The target is a bacterial GAD-like protein, or possibly one domain of it. The site spans its N-terminal loop, a helical flank, and strands rich in hydrophobic side chains. The binder is a nanobody, numbered sequentially rather than by an antibody scheme.

Target: MRGSKMLRDFKKEKEMPKEIIEKYKGQVLNEIIEIWKNYGLGNFLNGYLRVINPDDYKELVEETYFSGKESIPLFTTAFADVITWENNNI

Starting nanobody: QVQLQESGGGLVQAGGSLRLSCAASGRMTLDDSAAWFRQTPGKEREFVAAILAIKDLTLYADSVKGRLTISRGNAKNTVSLQMNVLKPDDTAVYYCAATDETDDESYLYWGQGTQVTVSS

The two are predicted to dock like this:
């Protein structure tokens, strides 16, 4: 029963800055905000996925962001993929 | 010995569908995050999809959004990847990866892979 509600394999690197959390409140799912608050910046799945600060990646996704699509970069992978928030949940 | 076992791969024509399954055995559970990766010969593995422990939040590579769906299986300790509207570019070995909550360290376990071949 327990355990399915947390990132047990998370390895924290830094805190997510409070100003970033406030900036993106209401723009991403609450679950993303809770990950930032409770875990911060870091990796899980043994480094194959990483929680990142969206503002650190704004230049990389600038064309998507400025094309009118709301694409907020939230994770990267060990293989250089960038995973963005987009879909019916915001 | 193998703690993750993929199944459901095969040969399918473009536009077709397959359902991959990943079964954990032994002490492994589905309490942690799980993911699918894929690899073609001569290239690095690439991310396909993940389902996170937190509220089963799902993540997808851009190349598969809207076509592939990761979910927890009906059988305990399983994760599935429903693959629709398959393209030749989806041809790869598909690997399941997950952490084992019983380990002291966050070791990522990999299955042996299942081949998906999409013919044009």
């Amino acid at each position: 029963m327990r355990g399915s509600k947390m990132l047990r394999d998370f390895k924290k690197e830094k805190e997510m800055p409070k100003e970033i959390i406030e900036k993106y409140k209401g723009q991403v799912l609450n679950e993303i905000i809770e990950i930032w608050k409770n875990y911060g910046l870091g990796n899980f799945l043994n480094g194959y996925l990483r929680v990142i600060n969206p503002d650190d990646y704004k230049e990389l996704v600038e064309e998507t962001y400025f094309s009118g699509k709301e694409s907020i970069p939230l994770f990267t992978t060990a293989f250089a993929d960038v995973i963005t928030w987009e879909n019916n949940n915001i | 010995q193998v703690q993750l076992q993929e199944s459901g791969g095969g040969l399918v024509q473009a536009g077709g569908s397959l359902r991959l399954s990943c079964a954990a055995s032994g002490r492994m559970t589905l309490d942690d995050s799980a993911a699918w990766f894929r690899q073609t010969p001569g290239k690095e593995r690439e991310f396909v999809a993940a389902i996170l422990a937190i509220k089963d939040l799902t993540l997808y590579a851009d190349s598969v959004k809207g076509r592939l769906t990761i979910s927890r299986g009906n059988a305990k300790n399983t994760v599935s990847l429903q693959m629709n509207v398959l393209k030749p570019d989806d041809t790869a070995v598909y690997y399941c990866a997950a952490t084992d909550e019983t380990d002291d360290e966050s070791y990522l376990y990999w299955g042996q892979g299942t081949q998906v071949t999409v013919s044009s």

Nothing here is measured: all structures and effects on binding are a model's predictions. Each variant is compared with the parent sequence, the best design so far, and replaces it only if predicted better.

Is Leu59Arg predicted to be the better binder? Leu59, in CDR2, rests against the target's Phe75 and Ile83. No, it is predicted far worse. The model cannot place the nanobody reliably, probably because a charge is poorly accommodated on this hydrophobic patch.

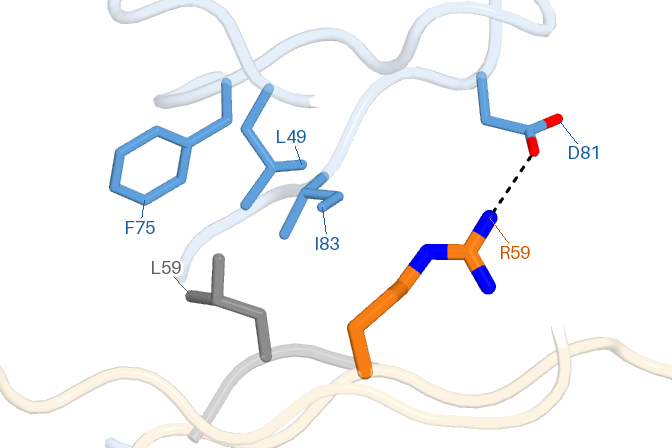
Leu59Arg near the target's Phe75 and Ile83, with the old side chain gray, the new one orange and target residues blue. Each close-up shows one of several predicted models, with close polar atoms joined by dashes; the discussion ignores those that don't recur across predictions.

Could Asp31Ala/Leu52Ser boost binding? Asp31, in CDR1, grazes the target's Arg2, Gly3 and Ser4, while Leu52, in CDR2, meets its Phe44. No, predicted binding falls sharply. No dependable pose emerges. Losing leucine's nonpolar contact is a plausible cause, though the substitutions are not separated.

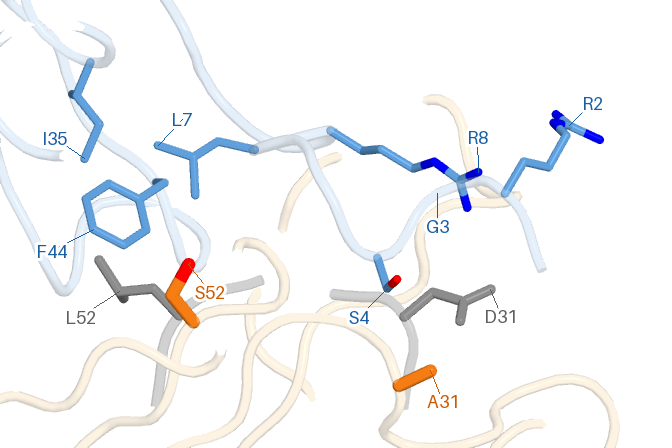
Asp31Ala/Leu52Ser laid onto the parent's pose, near the target's Arg2, Ser4 and Phe44.

Should Thr99Arg be considered a gain-of-binding variant? Thr99, in CDR3, touches the target's Asp9 and Leu45. No, its predicted effect is neutral. Arginine keeps both partners and forms a salt bridge with Asp9, but repulsion from the target's nearby Arg8 may cancel the benefit.

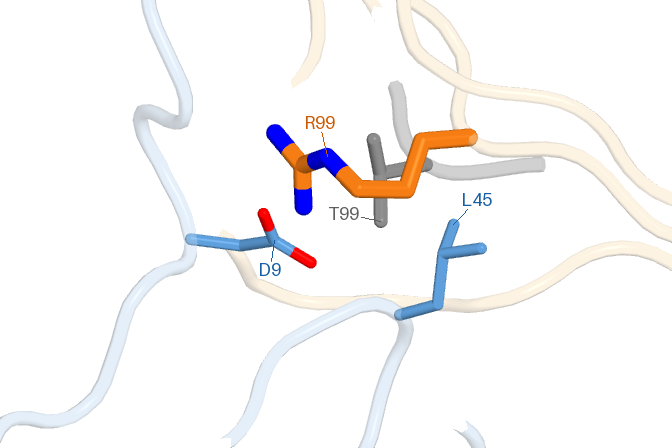
Thr99Arg beside the target's Asp9 and Leu45.

How would you characterise the effect of Lys55Arg/Leu59Ile? Lys55, in CDR2, leans on the target's Glu31, and Leu59 on its Phe75 and Ile83. Neutral: predicted binding is about unaltered. Isoleucine preserves the hydrophobic contacts. Arginine forms salt bridges with the target's Glu31 and Glu34, which may be worth little when water competes for the charges.

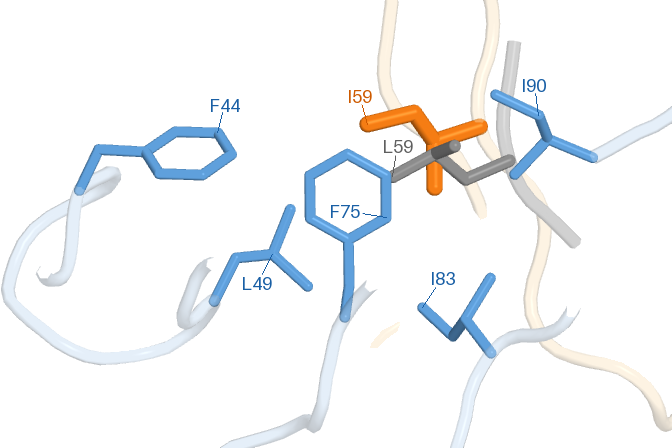
Leu59Ile against the target's Phe75 and Ile83.

If you tried Ser33Val/Leu52Asp, what would you anticipate? Ser33, in CDR1, touches the target's Phe44 and Leu45, and Leu52 shares Phe44. The prediction is a steep decline. The complex has no trustworthy pose. Burying a carboxylate against an aromatic ring is the likelier culprit, but valine cannot be cleared.

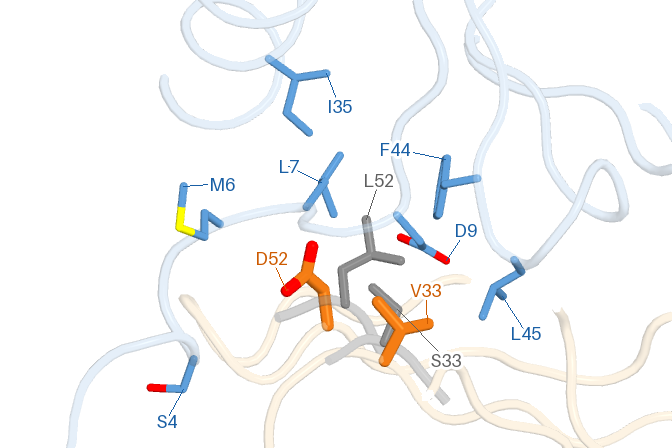
Ser33Val/Leu52Asp laid onto the parent's pose, near the target's Phe44 and Leu45.

Is Ser33Thr/Glu101Gly predicted to bind better? Ser33 sits against the target's Phe44 and Leu45, while Glu101, in CDR3, only brushes its Arg2 and Arg8. Yes, predicted better, and this becomes the parent sequence. The pose shifts: Thr33 contacts Phe44, and the binder's Asp32 gains a hydrogen bond to the Arg8 backbone. The binder's Phe37 and Ala53 reach the target's Leu45 and Met6, respectively. Threonine's methyl may improve the fit, or glycine may let the loop settle; neither can take sole credit.

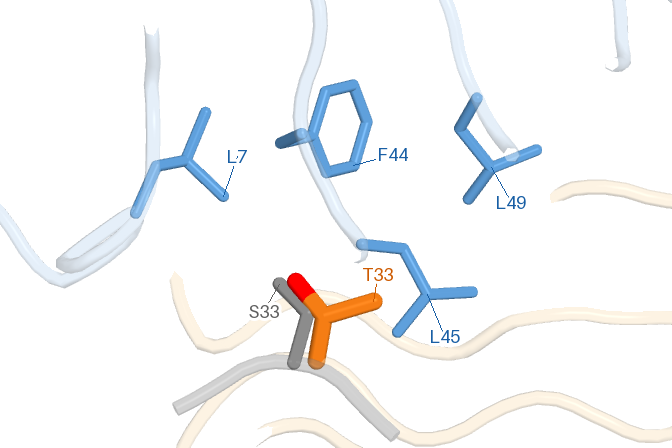
Ser33Thr near the target's Phe44 and Leu45.

Could Thr33Tyr/Leu59Ala strengthen binding? Thr33 meets the target's Phe44, and Leu59 its Phe75 and Ile83. No, it is predicted to weaken binding greatly. In a shifted pose, tyrosine lies against the target's Leu45 and Leu49 instead, alanine retains only Ile83, and CDR1 loses its bonds to the target's Arg8. Crowding at one position, a cavity at the other, or both could be responsible.

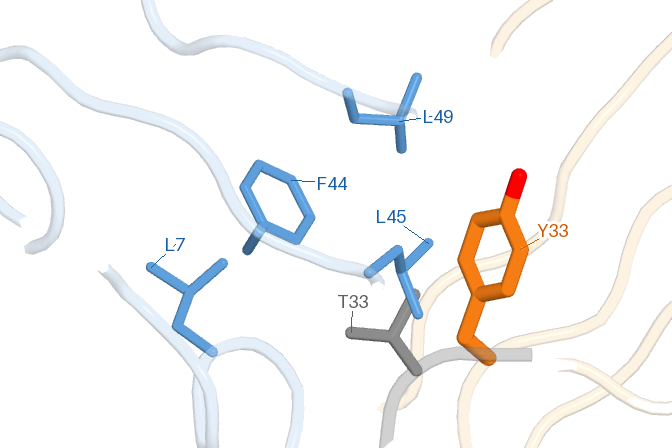
Thr33Tyr among the target's Phe44, Leu45 and Leu49.

Does Asp32Leu/Ile54Trp count as a gain of binding? Asp32 lies along the target's Met6, Leu7 and Arg8, bonding to the Arg8 backbone. Ile54, in CDR2, touches the target's Leu7, Glu31 and Ile35. No, the predicted effect is neutral. Leucine gives up the hydrogen bond and merely skims the target's Lys5, while tryptophan spreads across its Leu7, Glu34, Ile35 and Tyr39. A broader helix contact may offset a looser hold on the loop.

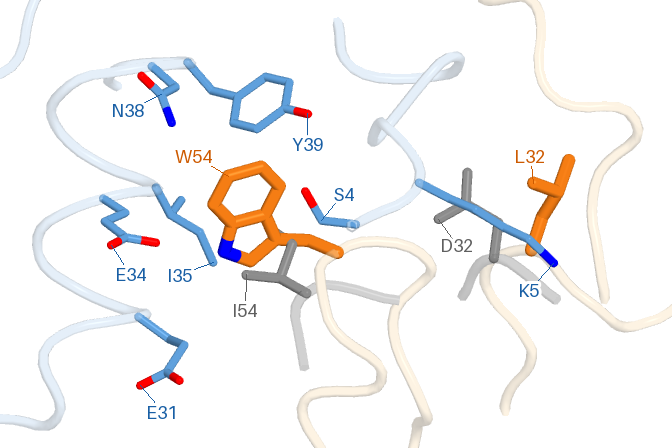
Asp32Leu/Ile54Trp near the target's Lys5, Glu34, Ile35 and Tyr39.

What is the effect of Lys55Phe? Lys55 lies against the target's Glu31. Neutral: binding is computed to be much the same. The ring contacts the target's Glu31 and Glu34, and as the pose shifts, CDR3 backbone bonds to the target's Arg8 replace those from CDR1. A positive charge seems dispensable at position 55.

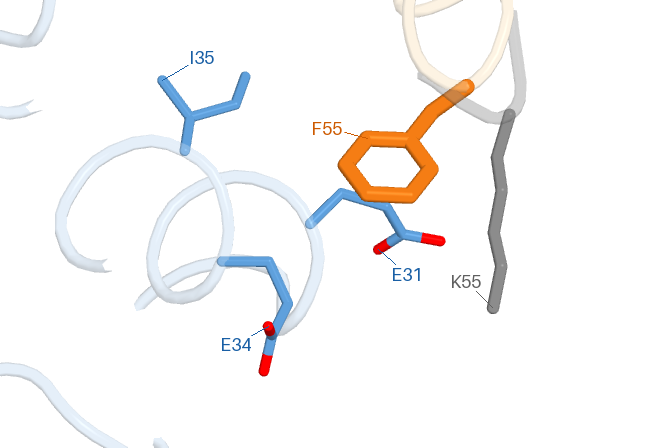
Lys55Phe beside the target's Glu31 and Glu34.

What would you anticipate from Thr99Leu? Thr99 now hydrogen-bonds to the target's Asp9 and touches its Leu45. Essentially no change is predicted. Leucine keeps only a contact with Asp9. The pose moves, and the binder's Lys55 gains a salt bridge with the target's Glu34, so rearrangement may compensate.

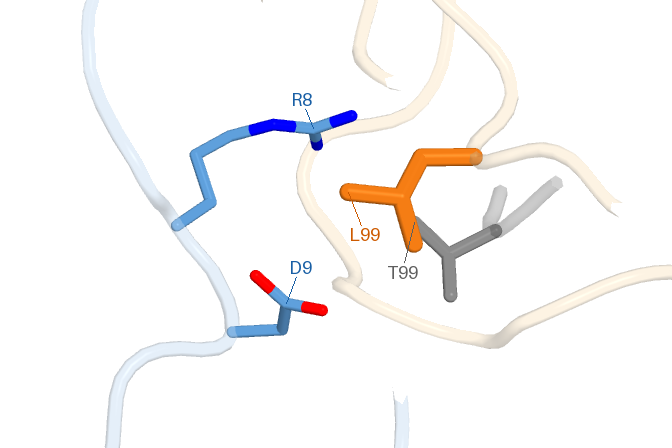
Thr99Leu near the target's Arg8 and Asp9, with the old binder laid onto the new pose.

Is Ala53Asp/Thr102Val predicted to be the better binder? Ala53, in CDR2, touches the target's Met6, and Thr102, in CDR3, its Arg8. No, predicted comparable. Aspartate keeps Met6 and forms a salt bridge with Arg8, but valine has no lasting contact and the binder's Asp103 loses its backbone bond to Arg8. One hold on that arginine appears to replace another.

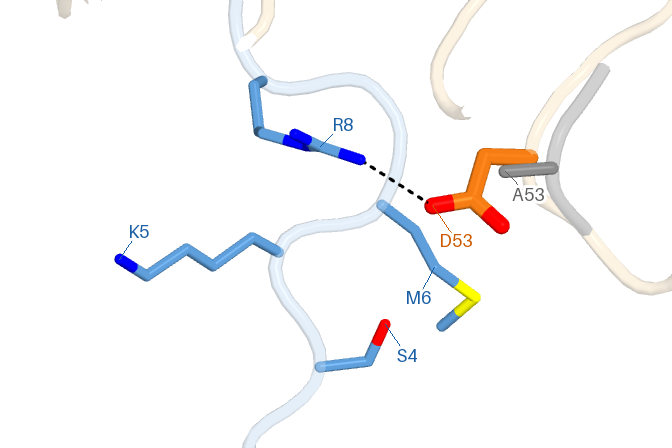
Ala53Asp near the target's Met6 and Arg8.

Could Asp32Glu/Thr102Asp boost binding? Asp32 follows the target's Met6 to Arg8, bonding to the backbone, and Thr102 touches Arg8. No, binding is expected to stay level. Both new acids form salt bridges with Arg8, while the backbone bond and the bridge from the binder's Asp31 disappear. The acids may simply be competing for one partner.

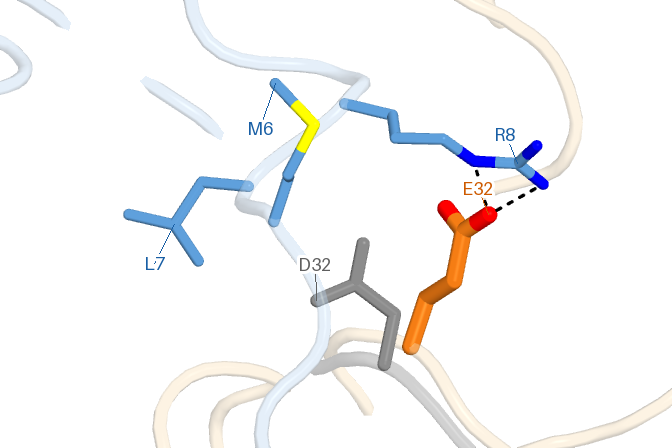
Asp32Glu beside the target's Met6, Leu7 and Arg8.

Should Gly101Arg/Asp103Glu be considered a gain? Gly101 skims the target's Arg8 and Asp9, and Asp103, also in CDR3, bonds backbone to backbone with Arg8. No, it is modelled as neutral. The new arginine lies against Arg8 despite their like charges, and glutamate makes no persistent contact. Perhaps this stretch is flexible and exposed enough to absorb both.

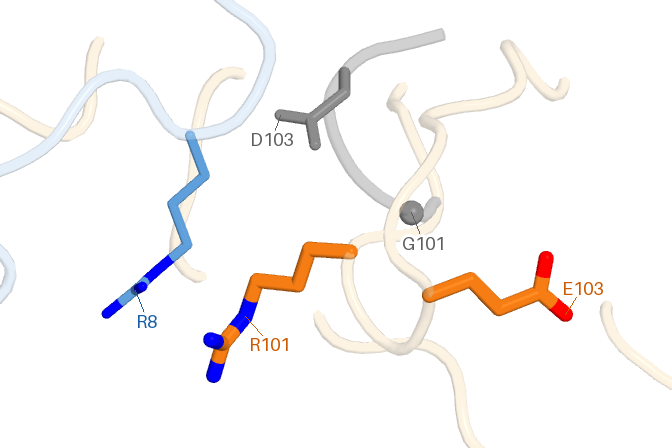
Gly101Arg/Asp103Glu near the target's Arg8, with the old binder laid onto the new pose.

How would you characterise Lys55Thr? Lys55 rests on the target's Glu31. Unfavourable: predicted binding suffers. Threonine still touches Glu31, though the binder's Ile54 no longer does. The previous variant loses that contact too, so it explains little. Since arginine and phenylalanine are tolerated, length may matter more than charge.

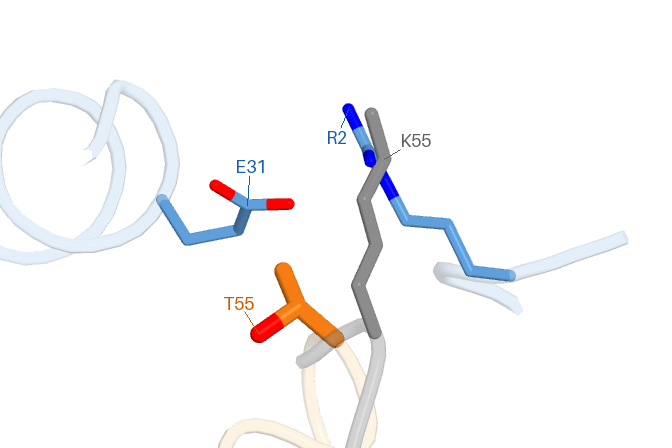
Lys55Thr with the target's Glu31 and Arg2.

If you tried Thr99Tyr, what would follow? Thr99 bonds to the target's Asp9 and touches its Leu45. The model expects essentially no change. Tyrosine retains both interactions and adds a hydrogen bond to the target's Asn46 backbone, but the pose shifts and CDR1 releases the target's Arg8. Position 99 seems to accept varied chemistry without rewarding it.

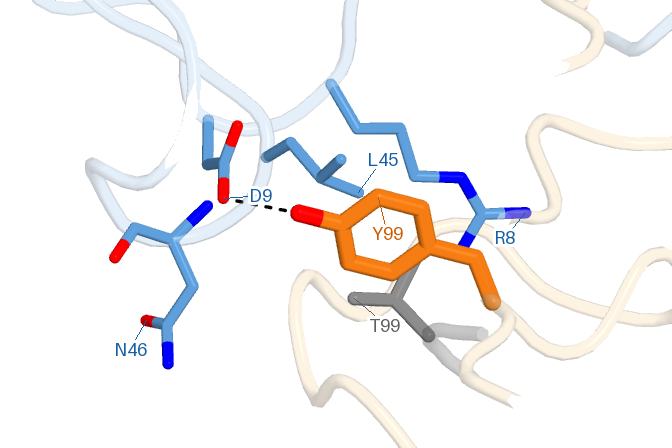
Thr99Tyr among the target's Arg8, Asp9, Leu45 and Asn46, with the old binder laid onto the new pose.

Is Leu52Tyr predicted to bind better? Leu52 sits against the target's Leu7 and Phe44. No, predicted far worse. Tyrosine keeps both partners, but the pose shifts and the binder's Thr33 loses Phe44. Together with the serine and aspartate variants, this suggests a snug nonpolar space that suits neither extra bulk nor polarity.

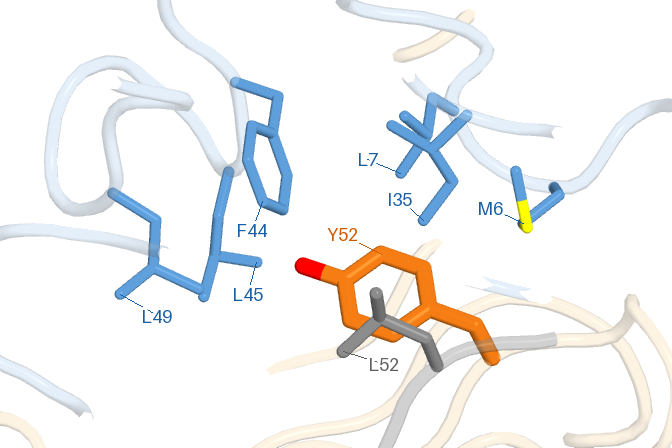
Leu52Tyr near the target's Leu7 and Phe44.

Could Leu108Phe boost binding? Leu108, in CDR3, meets the target's Leu45, Asn46 and Tyr48. Yes, it is predicted to do so, and this becomes the parent sequence. Phenylalanine keeps the same partners, and the binder's Trp110 gains the target's Phe79, although the binder's Phe37 loses Leu45 and Tyr48. A broad, flat ring probably covers this partly aromatic surface better.

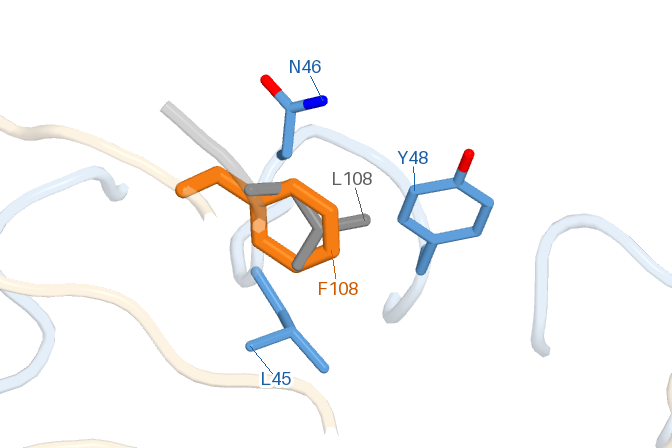
Leu108Phe against the target's Leu45, Asn46 and Tyr48.

Is Asp31Gly a gain-of-binding variant? Asp31 now forms salt bridges with the target's Arg2 and Arg8. No, the prediction is neutral. Glycine makes no steady contact, but the binder's Asp103 picks up a bridge to Arg8 and may compensate. This tolerance hints that Leu52Ser drives the earlier Asp31Ala/Leu52Ser decline.

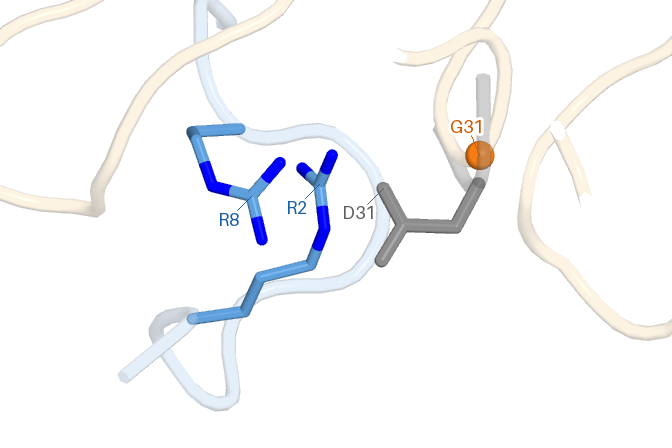
Asp31Gly near the target's Arg2 and Arg8.

The best design overall is Ser33Thr/Glu101Gly/Leu108Phe, predicted to bind far better than the starting nanobody, with a confidently modelled interface.

Final nanobody: QVQLQESGGGLVQAGGSLRLSCAASGRMTLDDTAAWFRQTPGKEREFVAAILAIKDLTLYADSVKGRLTISRGNAKNTVSLQMNVLKPDDTAVYYCAATDGTDDESYFYWGQGTQVTVSS

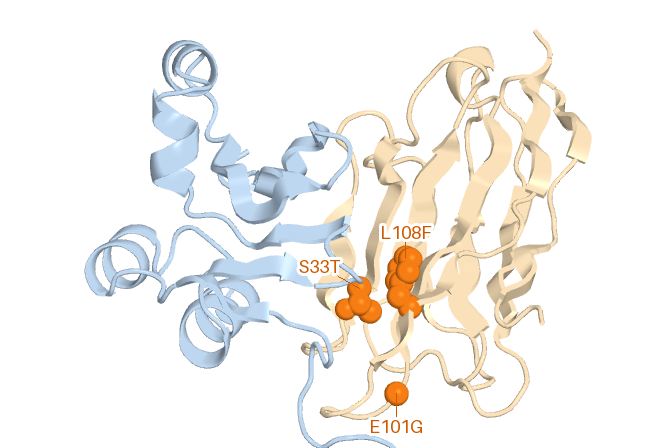
The final complex, with the target pale blue, the binder pale orange and side chains that differ from the start as orange spheres.

What, then, does this target want? The predictions favour a well-fitted hydrophobic core: leucine at binder position 52 against the target's Leu7, Phe44 and Phe75, leucine or isoleucine at 59 against its Phe75 and Ile83, and phenylalanine at 108 over its Leu45 and Tyr48. Threonine at 33, beside the target's Phe44, is favoured in combination with glycine at 101. The binder's framework residues Phe37, Phe47 and Trp110 extend the nonpolar surface, though they are never varied.

At the edges, the predictions favour a long or large side chain at binder position 55, tolerate variety at 99, and show no net reward for extra salt bridges to the target's Arg8, Asp9 or helical glutamates. They argue against tyrosine at 52, arginine at 59 and threonine at 55. Less certainly, because the evidence comes from paired substitutions, they also argue against small polar residues at 52, bulk at 33 and shrinking 59 to alanine.